# Antibody substitutions against a HicA family toxin

The starting design was an antibody Fv modelled against a helical surface of a bacterial type II toxin-antitoxin HicA family toxin. All structures and effects described here are predictions from a model, with no experimental test behind them.

Target sequence: MKREKLLAKARNNPKGLRFADLCKLAEDYGFRFRRQEGSHRIFRRDGVPRRLNFQPGRNGMAKEYQVHQLLELIDEYGEEG

Starting design: VH: EVQLQESGPSLVKPSQTLSLTCSVTGDSVKSILFSWIRKFPGNKLEYMGYIRYKDETNYHPSLKSRISITRDTSKNQYYLQLNSVTTEDTATYYCARGYLSYWGQGTSVTVSS VL: DIVLTQSPATLSVTPGDSVSLSCRASQSVDRLLHWYQQKSHESPRLLIKYVNQLASGIPSRFSGSGSGTDFTLSINSVETEDFGMYFCQQYSNNPYTFGGGTKLEIK

Computed backbone of the complex, before any changes:
């Protein structure tokens, strides 16, 4: 799925996003995977002062507030990494 | 470091348009999302709306018919326009970087005849 | 609109006391709940994002808890600089709304 369609999916239905899609969306918008700490996946993007820390929700779904955390950074720092 | 300074008239007459400017200086942060908030007498806060990348805006539904948030990136300025004001629009107005992560100093506006 | 109800409206304490401020939402906001402090004659500042994530530069005596509809801001051993207004705010639904505030004042 193209990153623009995935972004639109996350914006329109953040509760319905799978965890793998959340991680893919982060990478599509310039956040690089840095390490895994237990079940937590850590991402950073150059020029963004905050890192992302994602943990899977139930049934392979993303946690809604973590989708919002990613969207906030995209909204605030733009689409280019 | 970064400074957000609201400016504009402190007194506006009913039925007129309120126009405010948020000037951003010292900005190494490069945020491209800015919000406007107001605080009424009695400490009630209202999130008025924001502008983000591609000039996309989101407005409080009760203000949608009379609010406009715009920007001039060459001047690093963000603008609030509120049409057809009444005394109920008397408030302290703030701009904020991002989703309210850093607030400006605020400017007091009285709507009175 | 999601209504956030903060209680108590005013909390009078002596420095060194530990306190809890309540914010209750009229419907679930999941974890999309933030806390702000506004001292007299100052602009509001962000204290906590997403229920329990301290903003940069905020002392560790501040903490947050809750989810869904029931949220708490805790201050362990209040300092004189902590007196002022505290507001919760939700990002779950437009319009994004604030609570009515709790005033923390010296006893």
């Amino acid at each position: 799925m193209k990153r623009e369609k995935l972004l639109a999916k996350a914006r329109n239905n953040p509760k319905g996003l799978r965890f793998a899609d959340l991680c893919k969306l982060a990478e599509d918008y310039g956040f690089r995977f840095r390490r895994q700490e237990g079940s937590h996946r850590i991402f950073r993007r150059d020029g963004v002062p905050r890192r992302l820390n994602f943990q899977p929700g139930r049934n392979g779904m993303a946690k809604e507030y973590q989708v919002h955390q990613l969207l906030e950074l995209i909204d605030e720092y733009g689409e280019e990494g | 470091e970064v400074q957000l300074q609201e400016s504009g008239p402190s007194l506006v007459k009913p039925s007129q348009t309120l126009s405010l400017t948020c000037s951003v200086t010292g900005d190494s942060v490069k945020s491209i999302l800015f919000s406007w908030i107001r605080k009424f007498p009695g400490n009630k806060l209202e999130y008025m709306g924001y502008i983000r990348y591609k000039d996309e805006t989101n407005y409080h539904p009760s203000l949608k018919s009379r609010i406009s948030i715009t920007r001039d990136t060459s001047k690093n300025q963000y603008y609030l326009q509120l049409n057809s004001v009444t005394t109920e629009d008397t408030a302290t107005y703030y701009c904020a970087r991002g989703y309210l992560s850093y607030w400006g100093q605020g400017t007091s506006v009285t709507v009175s005849s | 609109d999601i209504v956030l109800t903060q209680s108590p409206a005013t909390l009078s304490v002596t420095p060194g006391d530990s306190v809890s401020l309540s914010c209750r939402a009229s419907q679930s906001v999941d974890r999309l709940l933030h806390w702000y402090q506004q001292k007299s004659h100052e602009s509001p500042r962000l204290l906590i994002k997403y229920v329990n994530q301290l903003a940069s530069g905020i002392p560790s005596r501040f903490s947050g808890s809750g989810s869904g509809t029931d949220f708490t801001l805790s201050i362990n051993s209040v300092e004189t600089e902590d007196f002022g207004m505290y507001f919760c705010q939700q990002y779950s639904n437009n319009p994004y709304t604030f609570g009515g505030g709790t005033k923390l004042e010296i006893k």

Numbering runs sequentially along each chain. Heavy-chain CDR-H1 lay along target Asp75 to Gly78, with Ser31 and the Ile32 backbone hydrogen-bonded to target Glu76. Heavy-chain Arg52 formed a salt bridge with target Asp75. The light-chain loops covered target Tyr65, His68 and Gln69, and light-chain Lys49 paired with target Glu72.

Each candidate was made from, and compared with, the best design so far, called the incumbent.

## Heavy-chain Arg52 to Pro, light-chain Leu32 to Tyr

Substituting Pro for Arg52 and Tyr for Leu32 had a large negative predicted effect. Proline could not reproduce the salt bridge to target Asp75, and tyrosine added bulk where leucine had rested against target Tyr65 and His68. No reliable pose emerged, and either substitution could have been responsible.

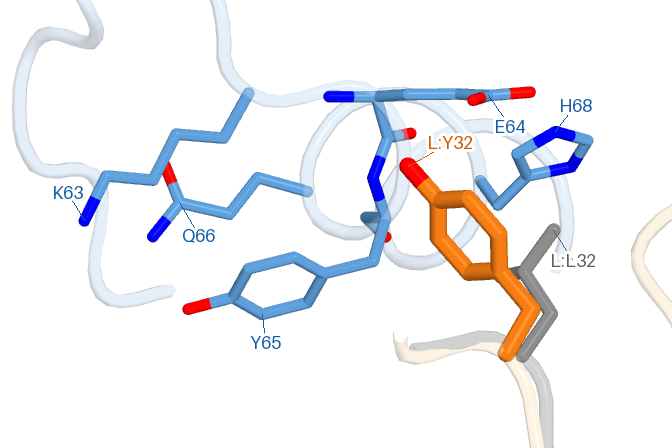
Light-chain Leu32 to Tyr, overlaid on the incumbent's pose near target Tyr65 and His68, with the old side chain gray, the new one orange and target residues blue. Here and below, any dashes link polar atoms that lie close in one sampled model; the description keeps to bonds found in a majority of the models.

## Light-chain Tyr50 to Gly

With Gly replacing Tyr50, the modelled interaction became much weaker. This CDR-L2 tyrosine had lain against target Tyr65 and Gln69 and hydrogen-bonded to Glu72. Losing the whole side chain probably explained why the candidate could not be placed with confidence.

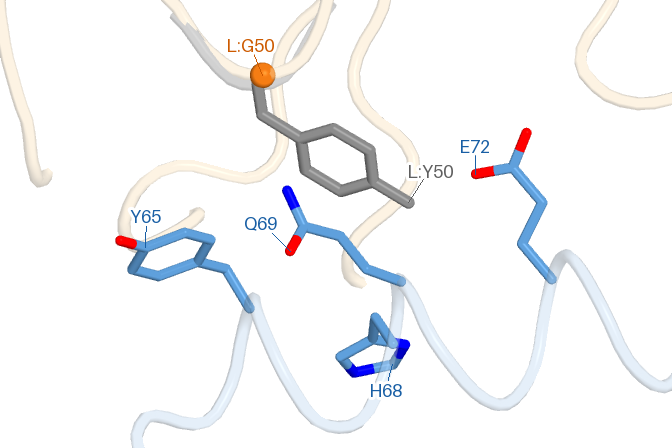
Light-chain Tyr50 to Gly, overlaid on the incumbent's pose beside target Tyr65, Gln69 and Glu72.

## Heavy-chain Gly98 to Arg, light-chain Asp30 to Leu

The predicted effect of Gly98 to Arg with Asp30 to Leu was strongly negative. Gly98, in CDR-H3, had only grazed target Glu76, and arginine may have needed too much room. Leucine removed a like charge near target Glu64, but without a dependable pose any benefit was impossible to judge.

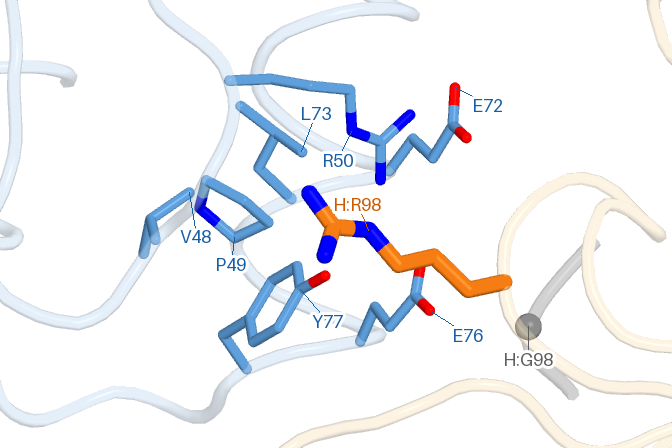
Heavy-chain Gly98 to Arg, overlaid on the incumbent's pose near target Glu72, Leu73 and Glu76.

## Heavy-chain Leu33 to Met

Changing Leu33 to Met strengthened the modelled interaction. Leucine had touched target Asp75, whereas the longer, flexible methionine also reached Glu76, which plausibly improved the fit. Heavy-chain Tyr53 gained a backbone hydrogen bond with target Asp75 but lost its bond to Arg11, and heavy-chain Lys54 lost its salt bridge to target Glu79. This candidate became the incumbent.

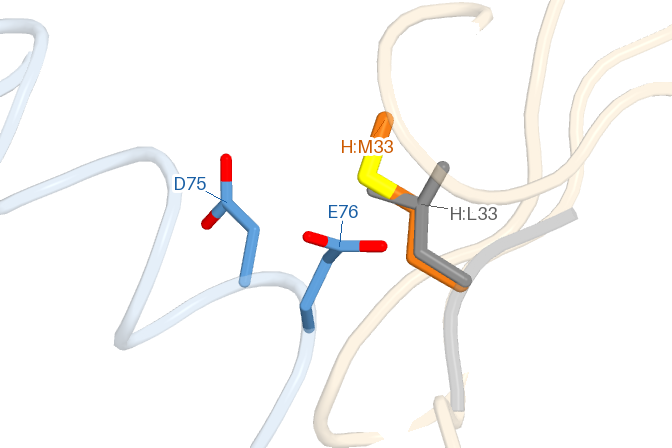
Heavy-chain Leu33 to Met beside target Asp75 and Glu76.

## Heavy-chain Tyr53 to Asn, light-chain Tyr50 to Asn

Putting Asn at both Tyr53 and Tyr50 made the modelled interaction far weaker. The heavy-chain ring had covered target Ile74, Asp75, Gly78 and Glu79, and the light-chain ring target Tyr65 and Gln69. Asparagine can hydrogen-bond but offers much less packing surface, a possible reason no convincing pose remained.

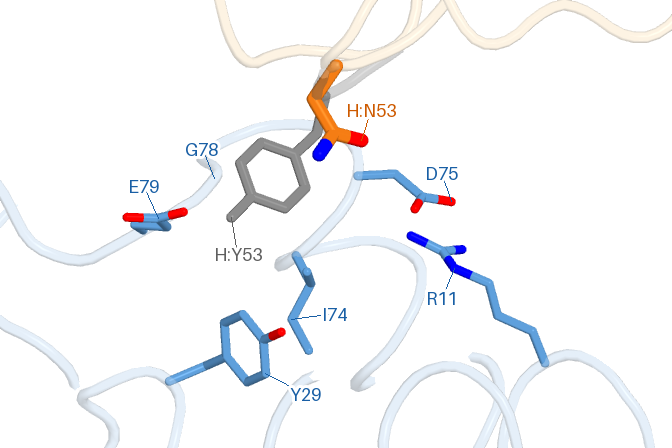
Heavy-chain Tyr53 to Asn, overlaid on the incumbent's pose near target Ile74, Asp75 and Glu79.

## Light-chain Leu32 to Gly and Tyr50 to Glu

Leu32 to Gly combined with Tyr50 to Glu was sharply negative in the prediction. Both original side chains had rested on target Tyr65, and glutamate also risked repelling target Glu72. The pose was too uncertain to separate these explanations.

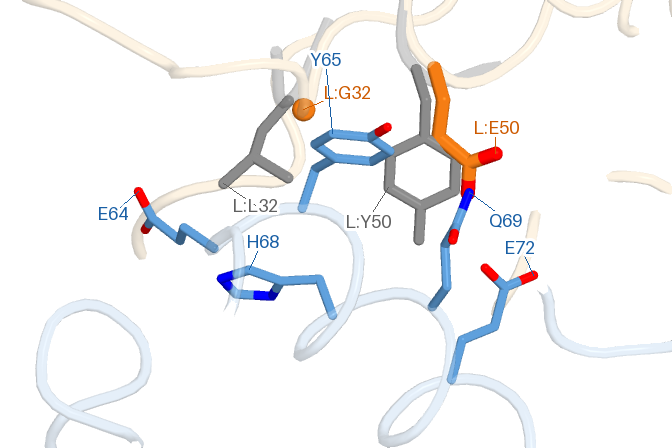
Light-chain Leu32 to Gly and Tyr50 to Glu, overlaid on the incumbent's pose around target Tyr65, His68 and Glu72.

## Heavy-chain Val29 to Met and Tyr53 to Lys

When Val29 became Met and Tyr53 became Lys, the modelled interaction weakened. Methionine kept valine's contact with target Tyr77 but not Pro49. Lysine, despite its complementary charge, only brushed target Glu79. The binder shifted, gaining some light-chain packing but losing the CDR-H1 hydrogen bonds to target Glu76.

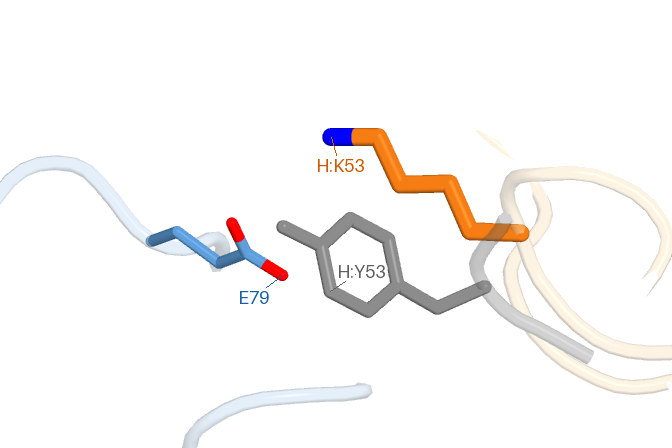
Heavy-chain Tyr53 to Lys near target Glu79, with the incumbent overlaid on the new pose.

## Light-chain Leu32 to Tyr

On its own, Leu32 to Tyr had a strongly negative predicted effect. The binder adopted a different pose, with this residue against target Gly47 and Pro49 instead of Tyr65 and His68. The original site probably accommodated leucine better than a large, rigid ring.

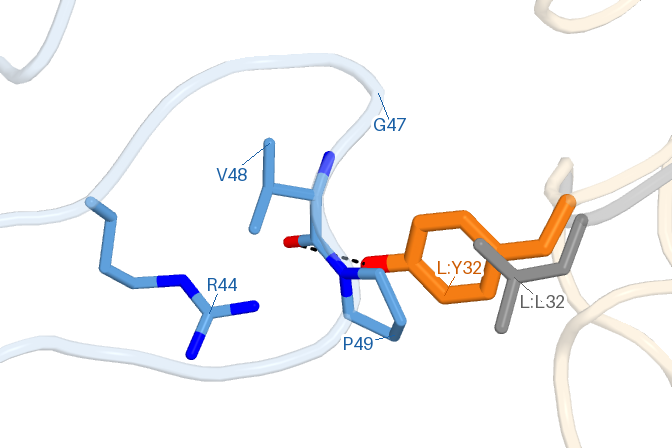
Light-chain Leu32 to Tyr near target Gly47 and Pro49, with the incumbent overlaid on the new pose.

## Light-chain Arg31 to Met

Arg31 to Met left the modelled interaction essentially unchanged. Both side chains lay against target Tyr65, suggesting that this contact needed a long side chain more than a charge. Light-chain Tyr91 picked up contact with target His68, but the incumbent stayed.

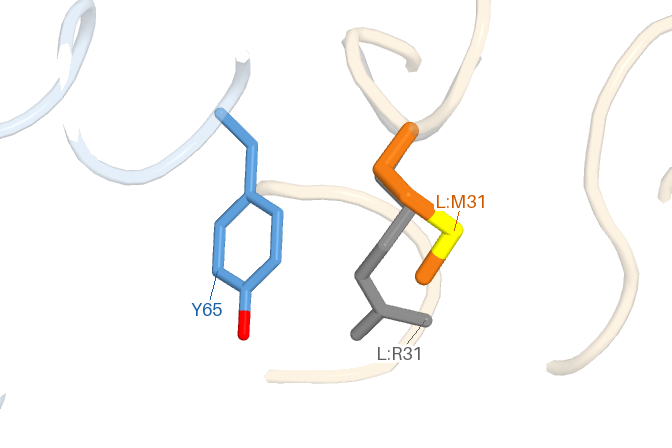
Light-chain Arg31 to Met beside target Tyr65.

## Heavy-chain Gly98 to Thr, light-chain Gln53 to Leu

Together, Gly98 to Thr and Gln53 to Leu greatly weakened the modelled interaction. Threonine reached target Asp75, while leucine gave up glutamine's hydrogen bond to target Gln69 and found no lasting contact. The CDR-H1 hydrogen bonds to target Glu76 and the salt bridge from heavy-chain Arg52 to target Asp75 also disappeared. Added bulk at position 98 may have disturbed them, although it was not tested alone.

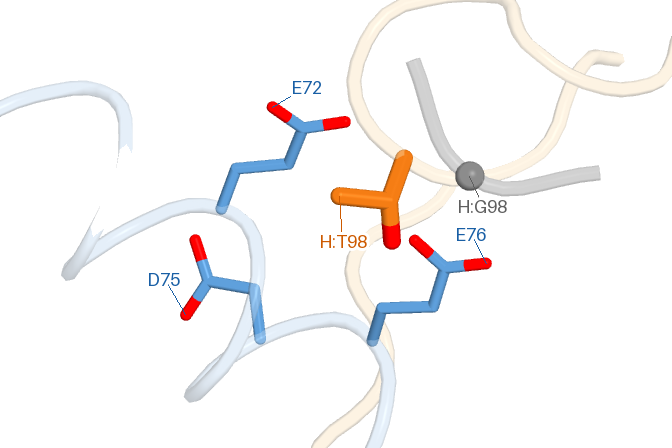
Heavy-chain Gly98 to Thr near target Glu72, Asp75 and Glu76.

## Light-chain Tyr50 to Pro

A large negative predicted effect followed from Tyr50 to Pro. Like glycine, proline could supply neither the aromatic surface against target Tyr65 and Gln69 nor the hydrogen bond to Glu72. No trustworthy pose was found.

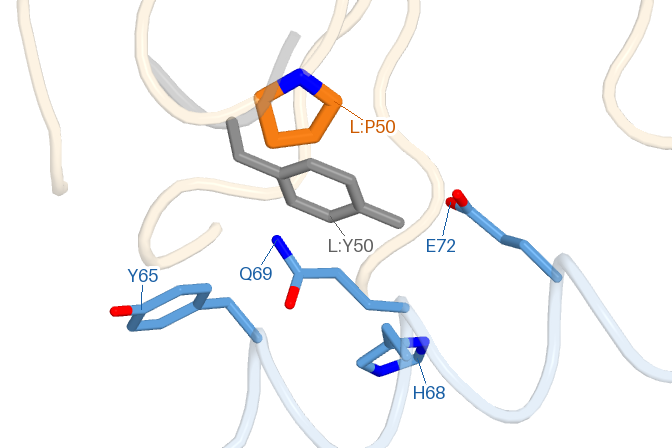
Light-chain Tyr50 to Pro, overlaid on the incumbent's pose beside target Tyr65, Gln69 and Glu72.

## Light-chain Gln53 to Glu and Ser92 to Tyr

Gln53 to Glu with Ser92 to Tyr had a positive predicted effect. Position 53 traded its hydrogen bond to target Gln69 for a salt bridge with Arg50. In CDR-L3, where serine had made no steady contact, tyrosine reached far enough to lie against target Glu64 and hydrogen-bond to it and Lys15.

Heavy-chain Glu56 also paired with target Arg11, and light-chain Asp30 bonded to the backbone of target Tyr65. The credit could not be divided, and both substitutions entered the incumbent.

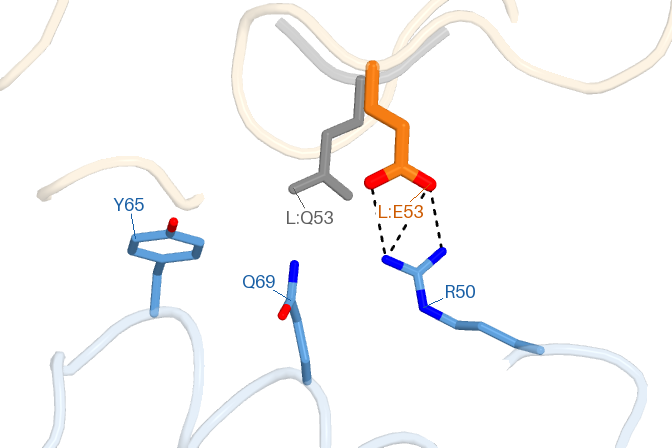
Light-chain Gln53 to Glu near target Arg50, Tyr65 and Gln69.

## Light-chain Ala55 to Glu and Tyr91 to Thr

The modelled interaction grew stronger with Ala55 to Glu and Tyr91 to Thr. Neither new residue touched the target consistently, and Tyr91's hydrogen bond to target Glu72 was lost. Light-chain Glu53 gained a hydrogen bond to target Gln69, while heavy-chain Ile32 stopped packing against target Glu76. These contacts did not clearly explain the gain. Both substitutions were carried forward.

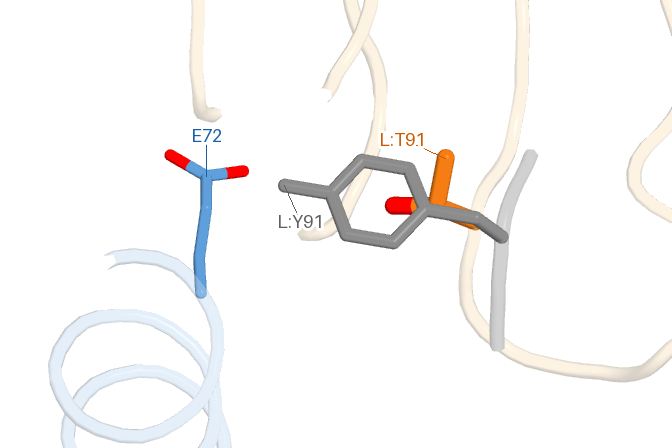
Light-chain Tyr91 to Thr near target Glu72.

## Heavy-chain Val29 to Ile and Tyr99 to Arg

For Val29 to Ile with Tyr99 to Arg, the predicted effect was negative. Isoleucine lost valine's contacts with target Pro49 and Tyr77. Arginine still touched target Glu72 but lacked tyrosine's packing and hydrogen bond at Asp75. Heavy-chain Tyr53 lost its hydrogen bonds to target Asp75 and Glu79, and a restored salt bridge from heavy-chain Lys54 to target Glu79 apparently did not compensate.

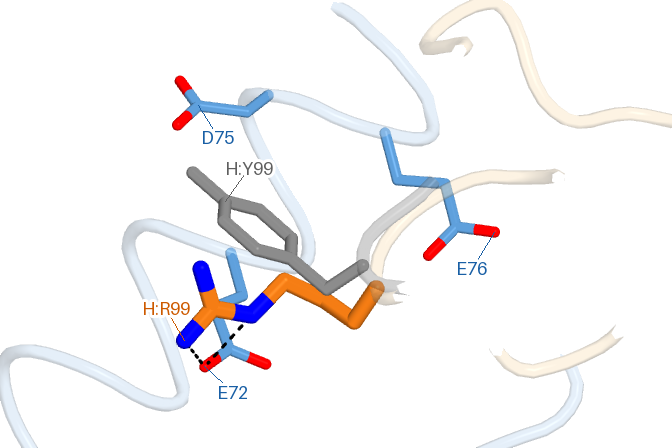
Heavy-chain Tyr99 to Arg beside target Glu72, Asp75 and Glu76.

## Heavy-chain Tyr53 to Phe

Replacing Tyr53 with Phe was about neutral in the prediction. Phenylalanine lost the hydrogen bond to target Glu79 and the contact with Tyr29, but kept the remaining packing and the backbone bond to Asp75. The ring therefore seemed to matter more than its hydroxyl. The incumbent was retained.

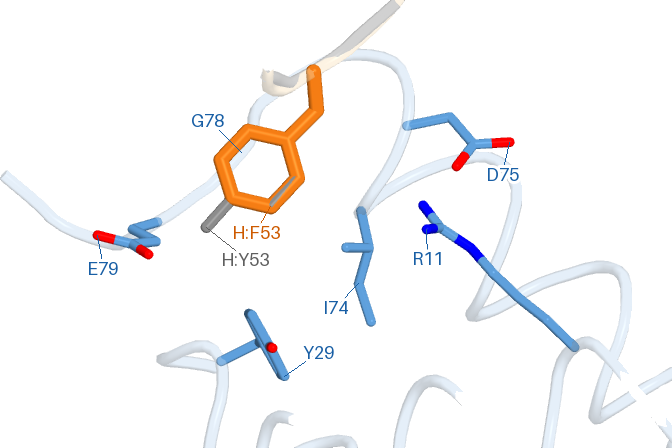
Heavy-chain Tyr53 to Phe among target Tyr29, Ile74, Asp75 and Glu79.

## The resulting design

The best design carried heavy-chain Leu33 to Met and light-chain Gln53 to Glu, Ala55 to Glu, Tyr91 to Thr and Ser92 to Tyr. Its modelled interaction was far stronger than the starting design's, and its interface was confidently predicted.

Final sequence: VH: EVQLQESGPSLVKPSQTLSLTCSVTGDSVKSIMFSWIRKFPGNKLEYMGYIRYKDETNYHPSLKSRISITRDTSKNQYYLQLNSVTTEDTATYYCARGYLSYWGQGTSVTVSS VL: DIVLTQSPATLSVTPGDSVSLSCRASQSVDRLLHWYQQKSHESPRLLIKYVNELESGIPSRFSGSGSGTDFTLSINSVETEDFGMYFCQQTYNNPYTFGGGTKLEIK

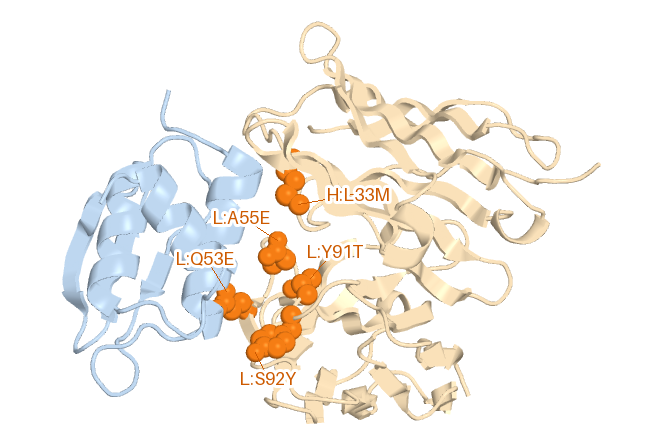
The whole final complex, with the target pale blue, the binder pale orange and side chains that differ from the start as orange spheres.

## What the target wanted

Around target Ile74 to Glu79, the predictions favored methionine at heavy-chain 33 and an aromatic ring at heavy-chain 53. The best design also kept heavy-chain Arg52 and Tyr99 on target Asp75, and the CDR-H1 hydrogen bonds to target Glu76.

Around target Tyr65 to Glu72, they favored light-chain Tyr50 and Leu32, while light-chain 31 accepted arginine or methionine. Light-chain Glu53 and Tyr92 were favored as a pair, ending up hydrogen-bonded to target Gln69 and Glu64 respectively. Light-chain Glu55 and Thr91 were also favored together, for unclear reasons.

The clearest changes to avoid were glycine or proline at light-chain 50 and tyrosine at light-chain 32. Enlarging heavy-chain Val29 or Gly98 also looked unfavorable, though only in paired substitutions. Acidic as this surface was, no candidate that introduced lysine or arginine improved the prediction, which suggested preserving close packing before adding positive charge.